# A nanobody against a glutaredoxin family protein

The target is a glutaredoxin family protein from a Pyrinomonadaceae bacterium.

Target sequence: MTRKPHVRFYTRLGCHLCDEAKREIRLAGSFEDYTFEETDVDTDAGLVKRFGMDVPVMTIDEVVVFKHRLTAQEFIRQLRNFSERCH

Starting nanobody, numbered sequentially: EVQLQASGGGLVQAGGSLRLSCAASGRTFIILAMAWFRQAPGKEREFVTAINALSGRTSYTDSVKGRFTISRDNAKNTVYLEMNSLKPEDTAVYYCATRTGGTVTIRTDESSYNYWGQGTQVTVSS

Predicted complex (target, then binder):
């Protein structure tokens, strides 16, 4: 049984690496199916402490899969890994 | 917060054309989809068209197919609605909306869109 991966993408305003990662997410397109949520870490003091020095950070199903840099190829690969997980 | 500004509405004769635009500003979240909805007086707001911002795929309600075209300019975070062969029944306030979270596939229900513009009036006279 596969399930739809849930992607969380943690960013900050004025973050060049975050802008680069956004371009890679767009390049990956909707070829793989998933749900997505982008969060500004500066809206939550806990997120600032946890991820603020690491943005951009991406999790899939609450597992950190990327910090700092993201490529479309590796994003698609991780989506496939999480989609193929059984319950 | 994403802020949406719709413009380009106005009064036009039946058979005429208008071009609406919707510019997104503020927080630069990834936009998954951009859509146009419309609300005629005394009616519920209804889906008109949407474009998937990741794939470029489009969807149109049947009554506008062949007459309306949605397009986007990702560099400007702007979506356009070209409206041709306008009819009096196209008279409505047109709202643009975006979706920044949820499924990456296109949606036609208004509850799937989390940011909304104030709307622009389109009036088509006979």

All structures and outcomes here are computed, and none has been confirmed by experiment.

## The loops along the target's strand and helix

Q: Is the F29Y, L32V, G102N mutant predicted to improve on the parent sequence?

A: No, it is a large step backward, with no reliable placement on the target. In the parent, F29 rests against target E38, L32 against target F36, and G102 hydrogen-bonds backbone to backbone with F36. Such close pairing may leave little room for a side chain.

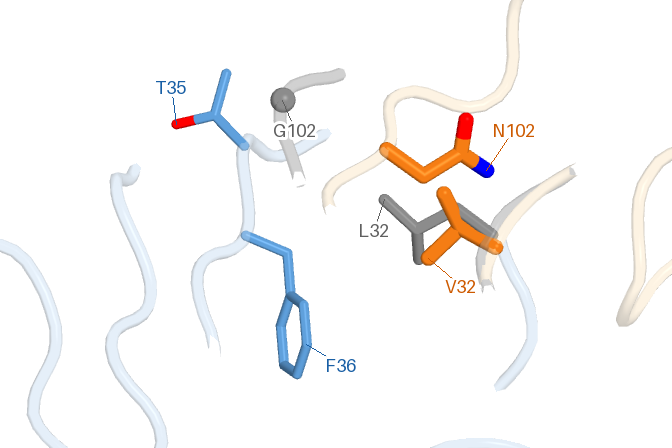
G102N and L32V overlaid on the parent's pose near target T35 and F36, with old side chains gray, new ones orange and target residues blue. Throughout, dashed lines are the polar contacts of just the one model drawn; the discussion ignores those that don't recur across predictions.

Q: After L54Y and T103V, does predicted binding go down?

A: Yes, sharply, and the pose becomes uncertain. Binder L54 lies against target R26 and G29, where tyrosine may be too bulky. Valine also lacks the hydroxyl with which T103 hydrogen-bonds to target K4.

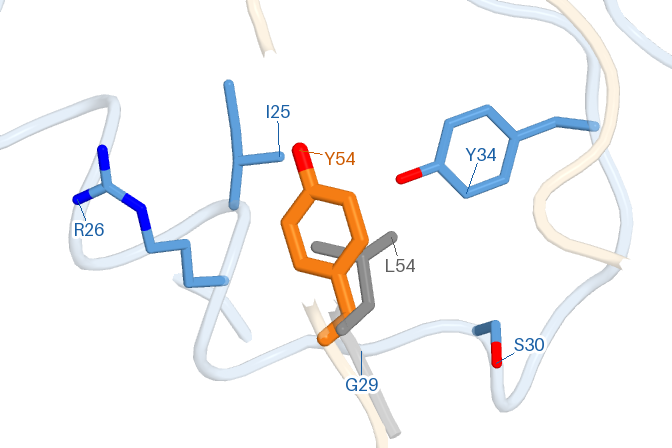
L54Y overlaid on the parent's pose near target I25, R26 and G29.

Q: How does the R27L, I30V, L54F mutant compare with the parent sequence?

A: It is predicted to bind far more weakly, without a dependable pose. Leucine cannot keep R27's salt bridge to target D40, valine trims a residue nestled among target F9, K22, I25 and F36, and binder position 54 again receives a ring. Any could contribute.

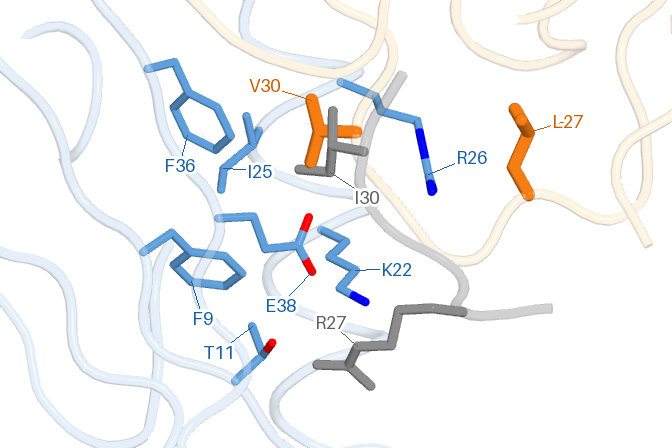
I30V and R27L with target F9, K22, I25 and F36.

Q: Should F29Y with G102S go into affinity maturation?

A: No, the pair seems to undermine modelled binding badly, leaving no trustworthy pose. One mutation adds a hydroxyl beside target E38; the other again replaces the glycine paired with target F36.

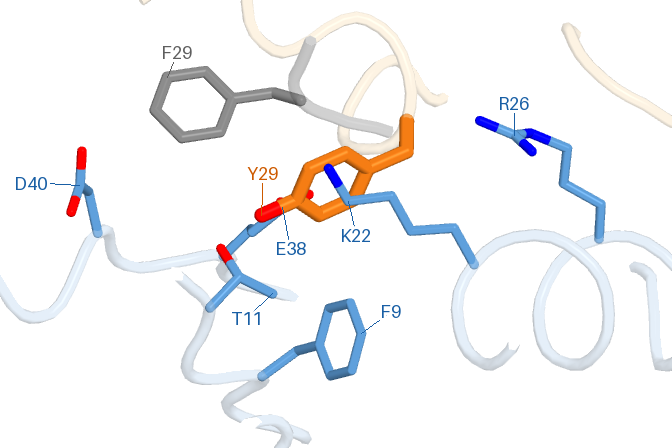
F29Y overlaid on the parent's pose near target K22, E38 and D40.

Q: Which way does predicted binding move with F29H, I30D and S55K?

A: Steeply downward, and the placement is unresolved. I30D puts a charge into a largely hydrophobic contact near acidic target E38, a plausible cost. Histidine also alters the ring beside E38, and lysine replaces a serine that only grazes target S30.

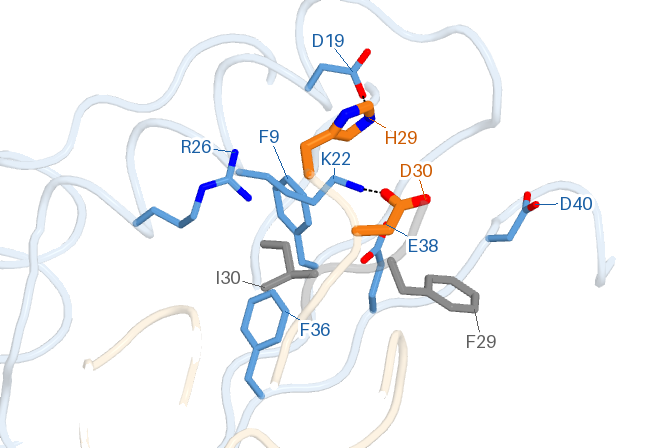
I30D and F29H with target F9, K22, F36 and E38.

## CDR3 and the target's charged residues

Q: Do F29Y, G101S and T103E bring stronger predicted binding?

A: Yes, and this mutant becomes the parent sequence. Binder E103 turns the hydrogen bond to target K4 into a salt bridge. Y29 still meets target E38, and S101 brushes target F36 and E37.

Elsewhere, binder N52, S55 and R57 gain polar bonds to target E32, while L54 loses target G29 and V104 loses target S30. Charge pairing probably helps, though no mutation is isolated. Since Y29 is tolerated here, G102S becomes the likelier culprit in the F29Y, G102S mutant.

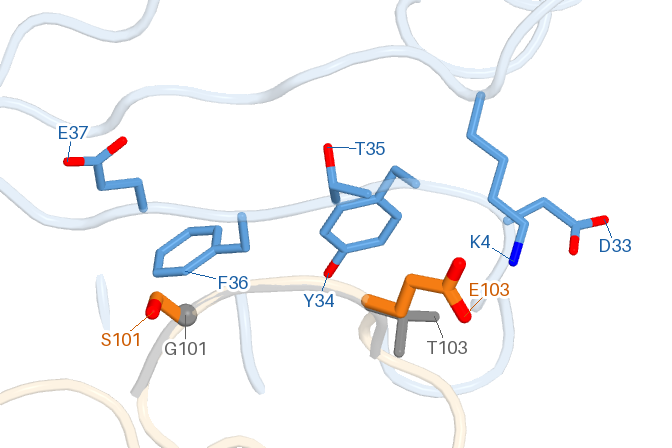
T103E and G101S with target K4, F36 and E37.

Q: Is the Y29F, T105S mutant a predicted improvement?

A: No, it is about on par, and the parent stays. Phenylalanine meets target E38 as tyrosine does, suggesting the hydroxyl matters little here. The smaller S105 loosens contact with target E32.

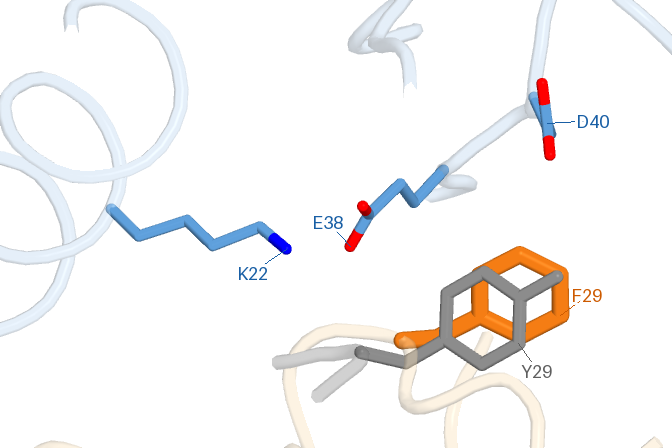
Y29F with target K22, E38 and D40.

Q: With T28S, A33S and T105S, does computed binding fall?

A: No, it rises, and all three carry forward. Binder S28 keeps the backbone hydrogen bond to target K22 and adds another hydrogen bond to that lysine. Binder position 33 has no steady contact before or after, and S105 only skims target E32. The added bond is a plausible, unproven explanation.

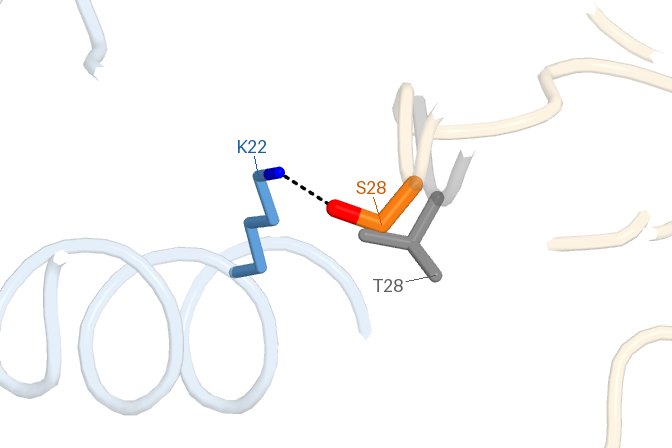
T28S beside target K22.

Q: How does the Y29L, E103R, V104T mutant bind relative to the parent sequence?

A: Far more weakly, by prediction. R103 sets a positive charge beside target K4, replacing attraction with likely repulsion. L29 still reaches target E38. T104 keeps the backbone pairing with target Y34 and adds a hydrogen bond there, but loses contact with target E32.

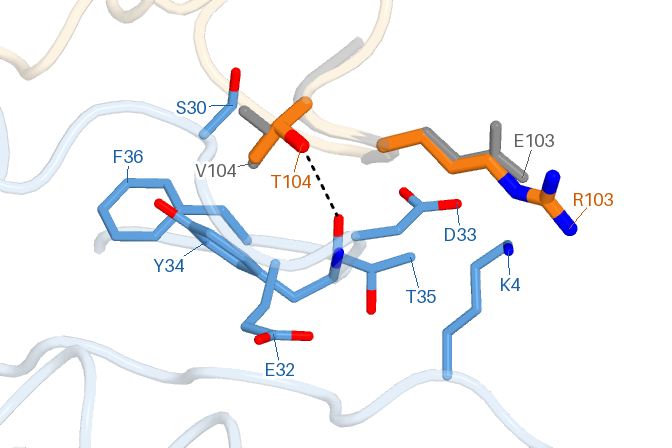
V104T and E103R with target K4, E32 and Y34.

## The CDR2 contacts and their neighbours

Q: Should I30V, R57G and S101N go forward?

A: They are optional, since predicted binding barely changes, and the parent stays. V30 keeps isoleucine's contacts, N101 settles against target E37, and R27 gains packing with target D40.

Meanwhile, the bonds from binder positions 52, 55 and 57 to target E32 disappear, as does S28's extra bond to target K22. Either gains offset losses or these bonds are dispensable.

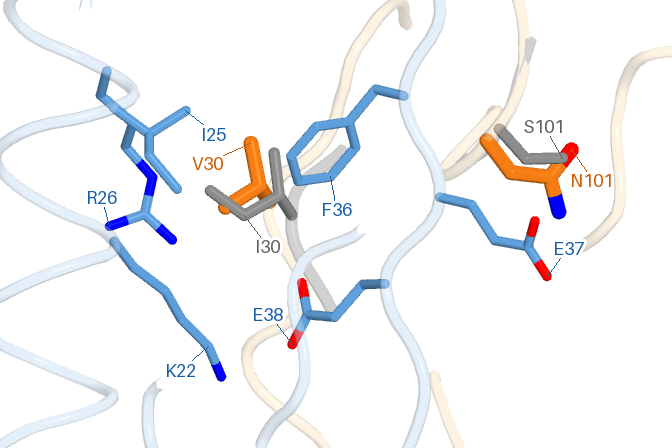
I30V and S101N with target I25, F36 and E37.

Q: Where does predicted binding go with S28H, S55G and G102L?

A: Far downward, with no credible pose. The parent's two serines hydrogen-bond to target K22 and E32. Similar bonds have just been lost without evident harm, so suspicion leans toward leucine crowding the backbone pairing with target F36.

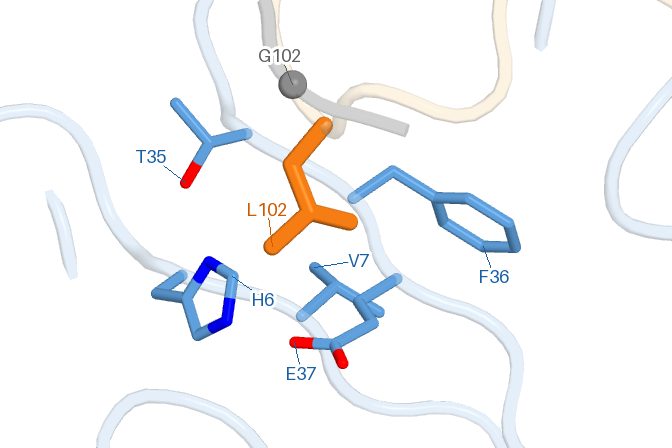
G102L overlaid on the parent's pose near target T35, F36 and E37.

Q: Do Y29F and T100Y strengthen modelled binding?

A: No, it weakens greatly, and the model cannot place the binder with confidence. In the parent, Y29 lies against target E38, and T100 just reaches target F36. Y29F was tolerated earlier, so the new ring at 100, or the combination, may be responsible.

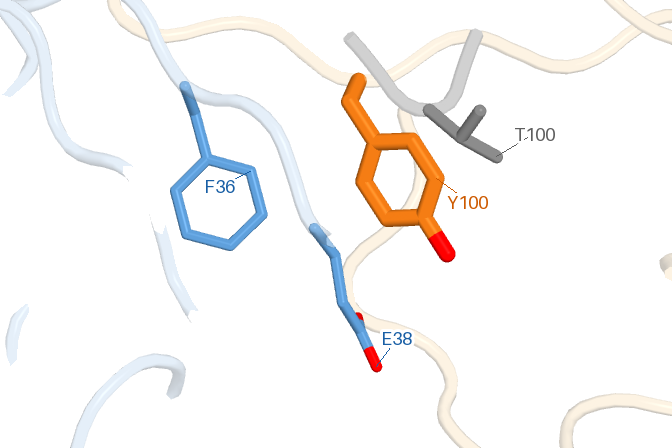
T100Y overlaid on the parent's pose near target F36 and E38.

Q: Is the L32Q, S55K, S101Q mutant expected to beat the parent sequence?

A: No, it falls well behind. Binder Q32 still meets target F36, but offers a polar amide to a hydrophobic ring. Binder positions 52 and 55 lose their hydrogen bonds to target E32, Y29 leaves target E38, and S28 loses a bond to target K22.

New contacts, including Q101's hydrogen bond to the target E38 backbone and Y29's with target R26, apparently cannot compensate.

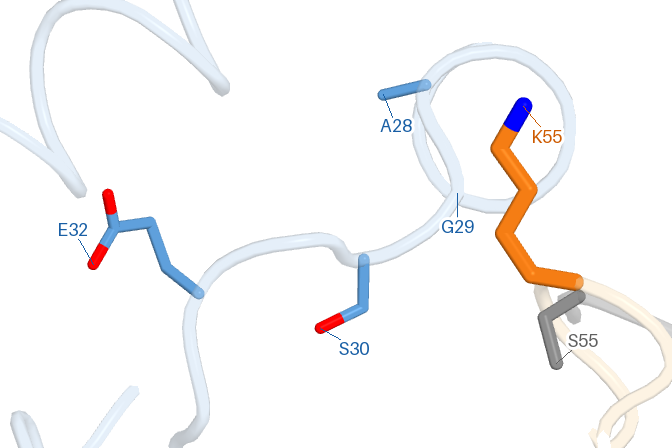
S55K with target G29, S30 and E32.

Q: Does predicted binding drop after L54Y, S101P and E103M?

A: Yes, heavily, and no convincing pose remains. Tyrosine again replaces the leucine against target R26, methionine cannot form a salt bridge with target K4, and proline may distort the backbone next to binder G102.

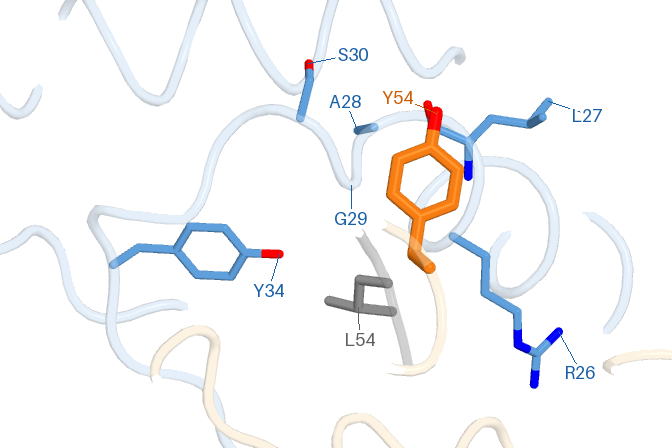
L54Y overlaid on the parent's pose near target R26, G29 and S30.

## The rim of the interface and CDR1

Q: How does the A53W, T100Y mutant compare with the parent sequence?

A: It is predicted to bind more tightly and becomes the new parent. Direct contacts do not explain this: binder position 53 still has no steady partner, and position 100 still only brushes target F36.

However, binder Y29 now extends over target T39 and D40 and hydrogen-bonds to D40's backbone, while R27's salt bridge to D40 and S28's extra bond to target K22 vanish. The new rings may reshape the loops indirectly. T100Y fared badly alongside Y29F, so its effect seems to depend on context.

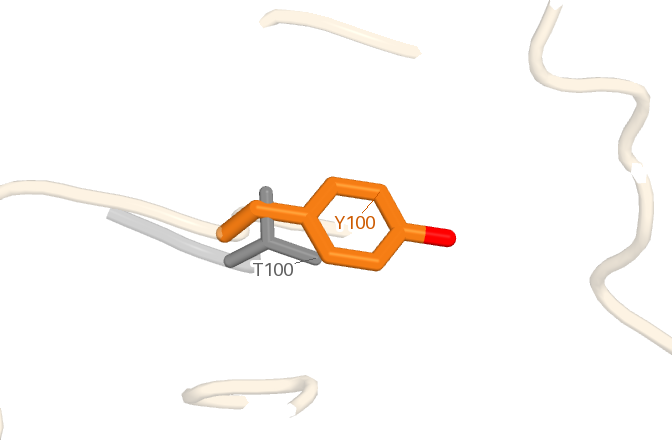
T100Y, with no target residue close enough to be drawn.

Q: Do Y29S, L32G and N52Q belong in affinity maturation?

A: No, they seem to damage predicted binding severely, leaving the pose in doubt. Serine lacks the ring spanning target E38 to D40, glycine removes the side chain against target F36, and glutamine lengthens a hydrogen-bonding partner of target E32.

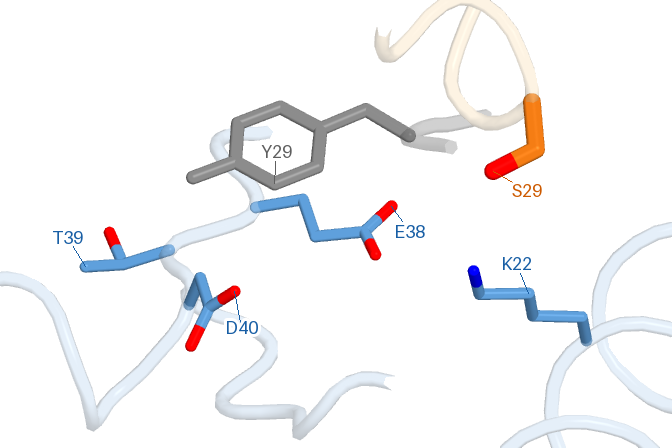
Y29S overlaid on the parent's pose near target E38, T39 and D40.

Q: Which direction does computed binding take with Y29L, W53V and E103I?

A: Downward, so the parent stays. L29 keeps target E38 but loses T39 and D40. I103 touches target K4 and T35 but forms no salt bridge. V53, like tryptophan, has no steady contact. The lost polar bonds and reduced packing at binder position 29 probably matter.

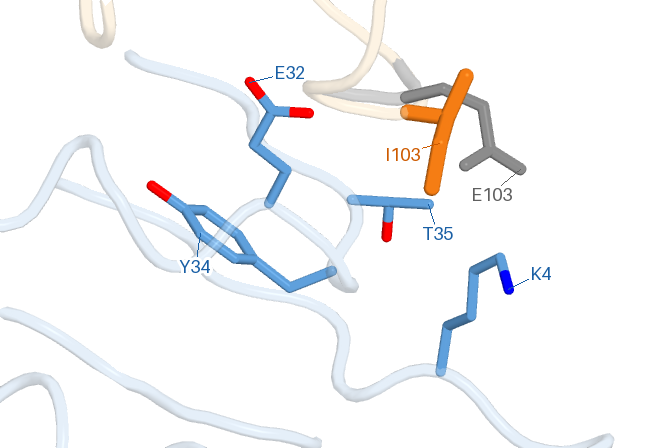
E103I with target K4, Y34 and T35.

## The whole interface

The best design carries T28S, F29Y, A33S, A53W, T100Y, G101S, T103E and T105S. It has a confidently modelled interface and is predicted to bind far better than the start.

Final sequence: EVQLQASGGGLVQAGGSLRLSCAASGRSYIILSMAWFRQAPGKEREFVTAINWLSGRTSYTDSVKGRFTISRDNAKNTVYLEMNSLKPEDTAVYYCATRYSGEVSIRTDESSYNYWGQGTQVTVSS

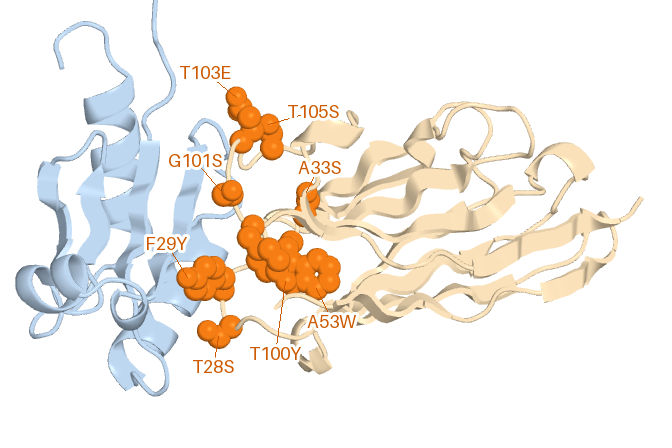
The final complex, with the target pale blue, the binder pale orange and side chains that differ from the start as orange spheres.

The predictions favor a binder that pairs backbones with target Y34 and F36, using V104 and a glycine at 102. They favor an acid at binder position 103 facing target K4, a branched hydrophobic residue at 30 against target I25 and F36, and leucines at 32 and 54 against target F36 and R26.

Binder position 29 suits an aromatic ring, with tyrosine able to reach the target D40 backbone. Serine at 28 suits target K22. Binder N52, S55 and R57 complement target E32, though those bonds appear less essential.

The predictions disfavor side chains at binder position 102, positive or hydrophobic residues at 103, rings at 54, aspartate at 30, lysine at 55, and smaller or polar residues at 32. Every mutant combines several mutations, so these preferences remain inferences.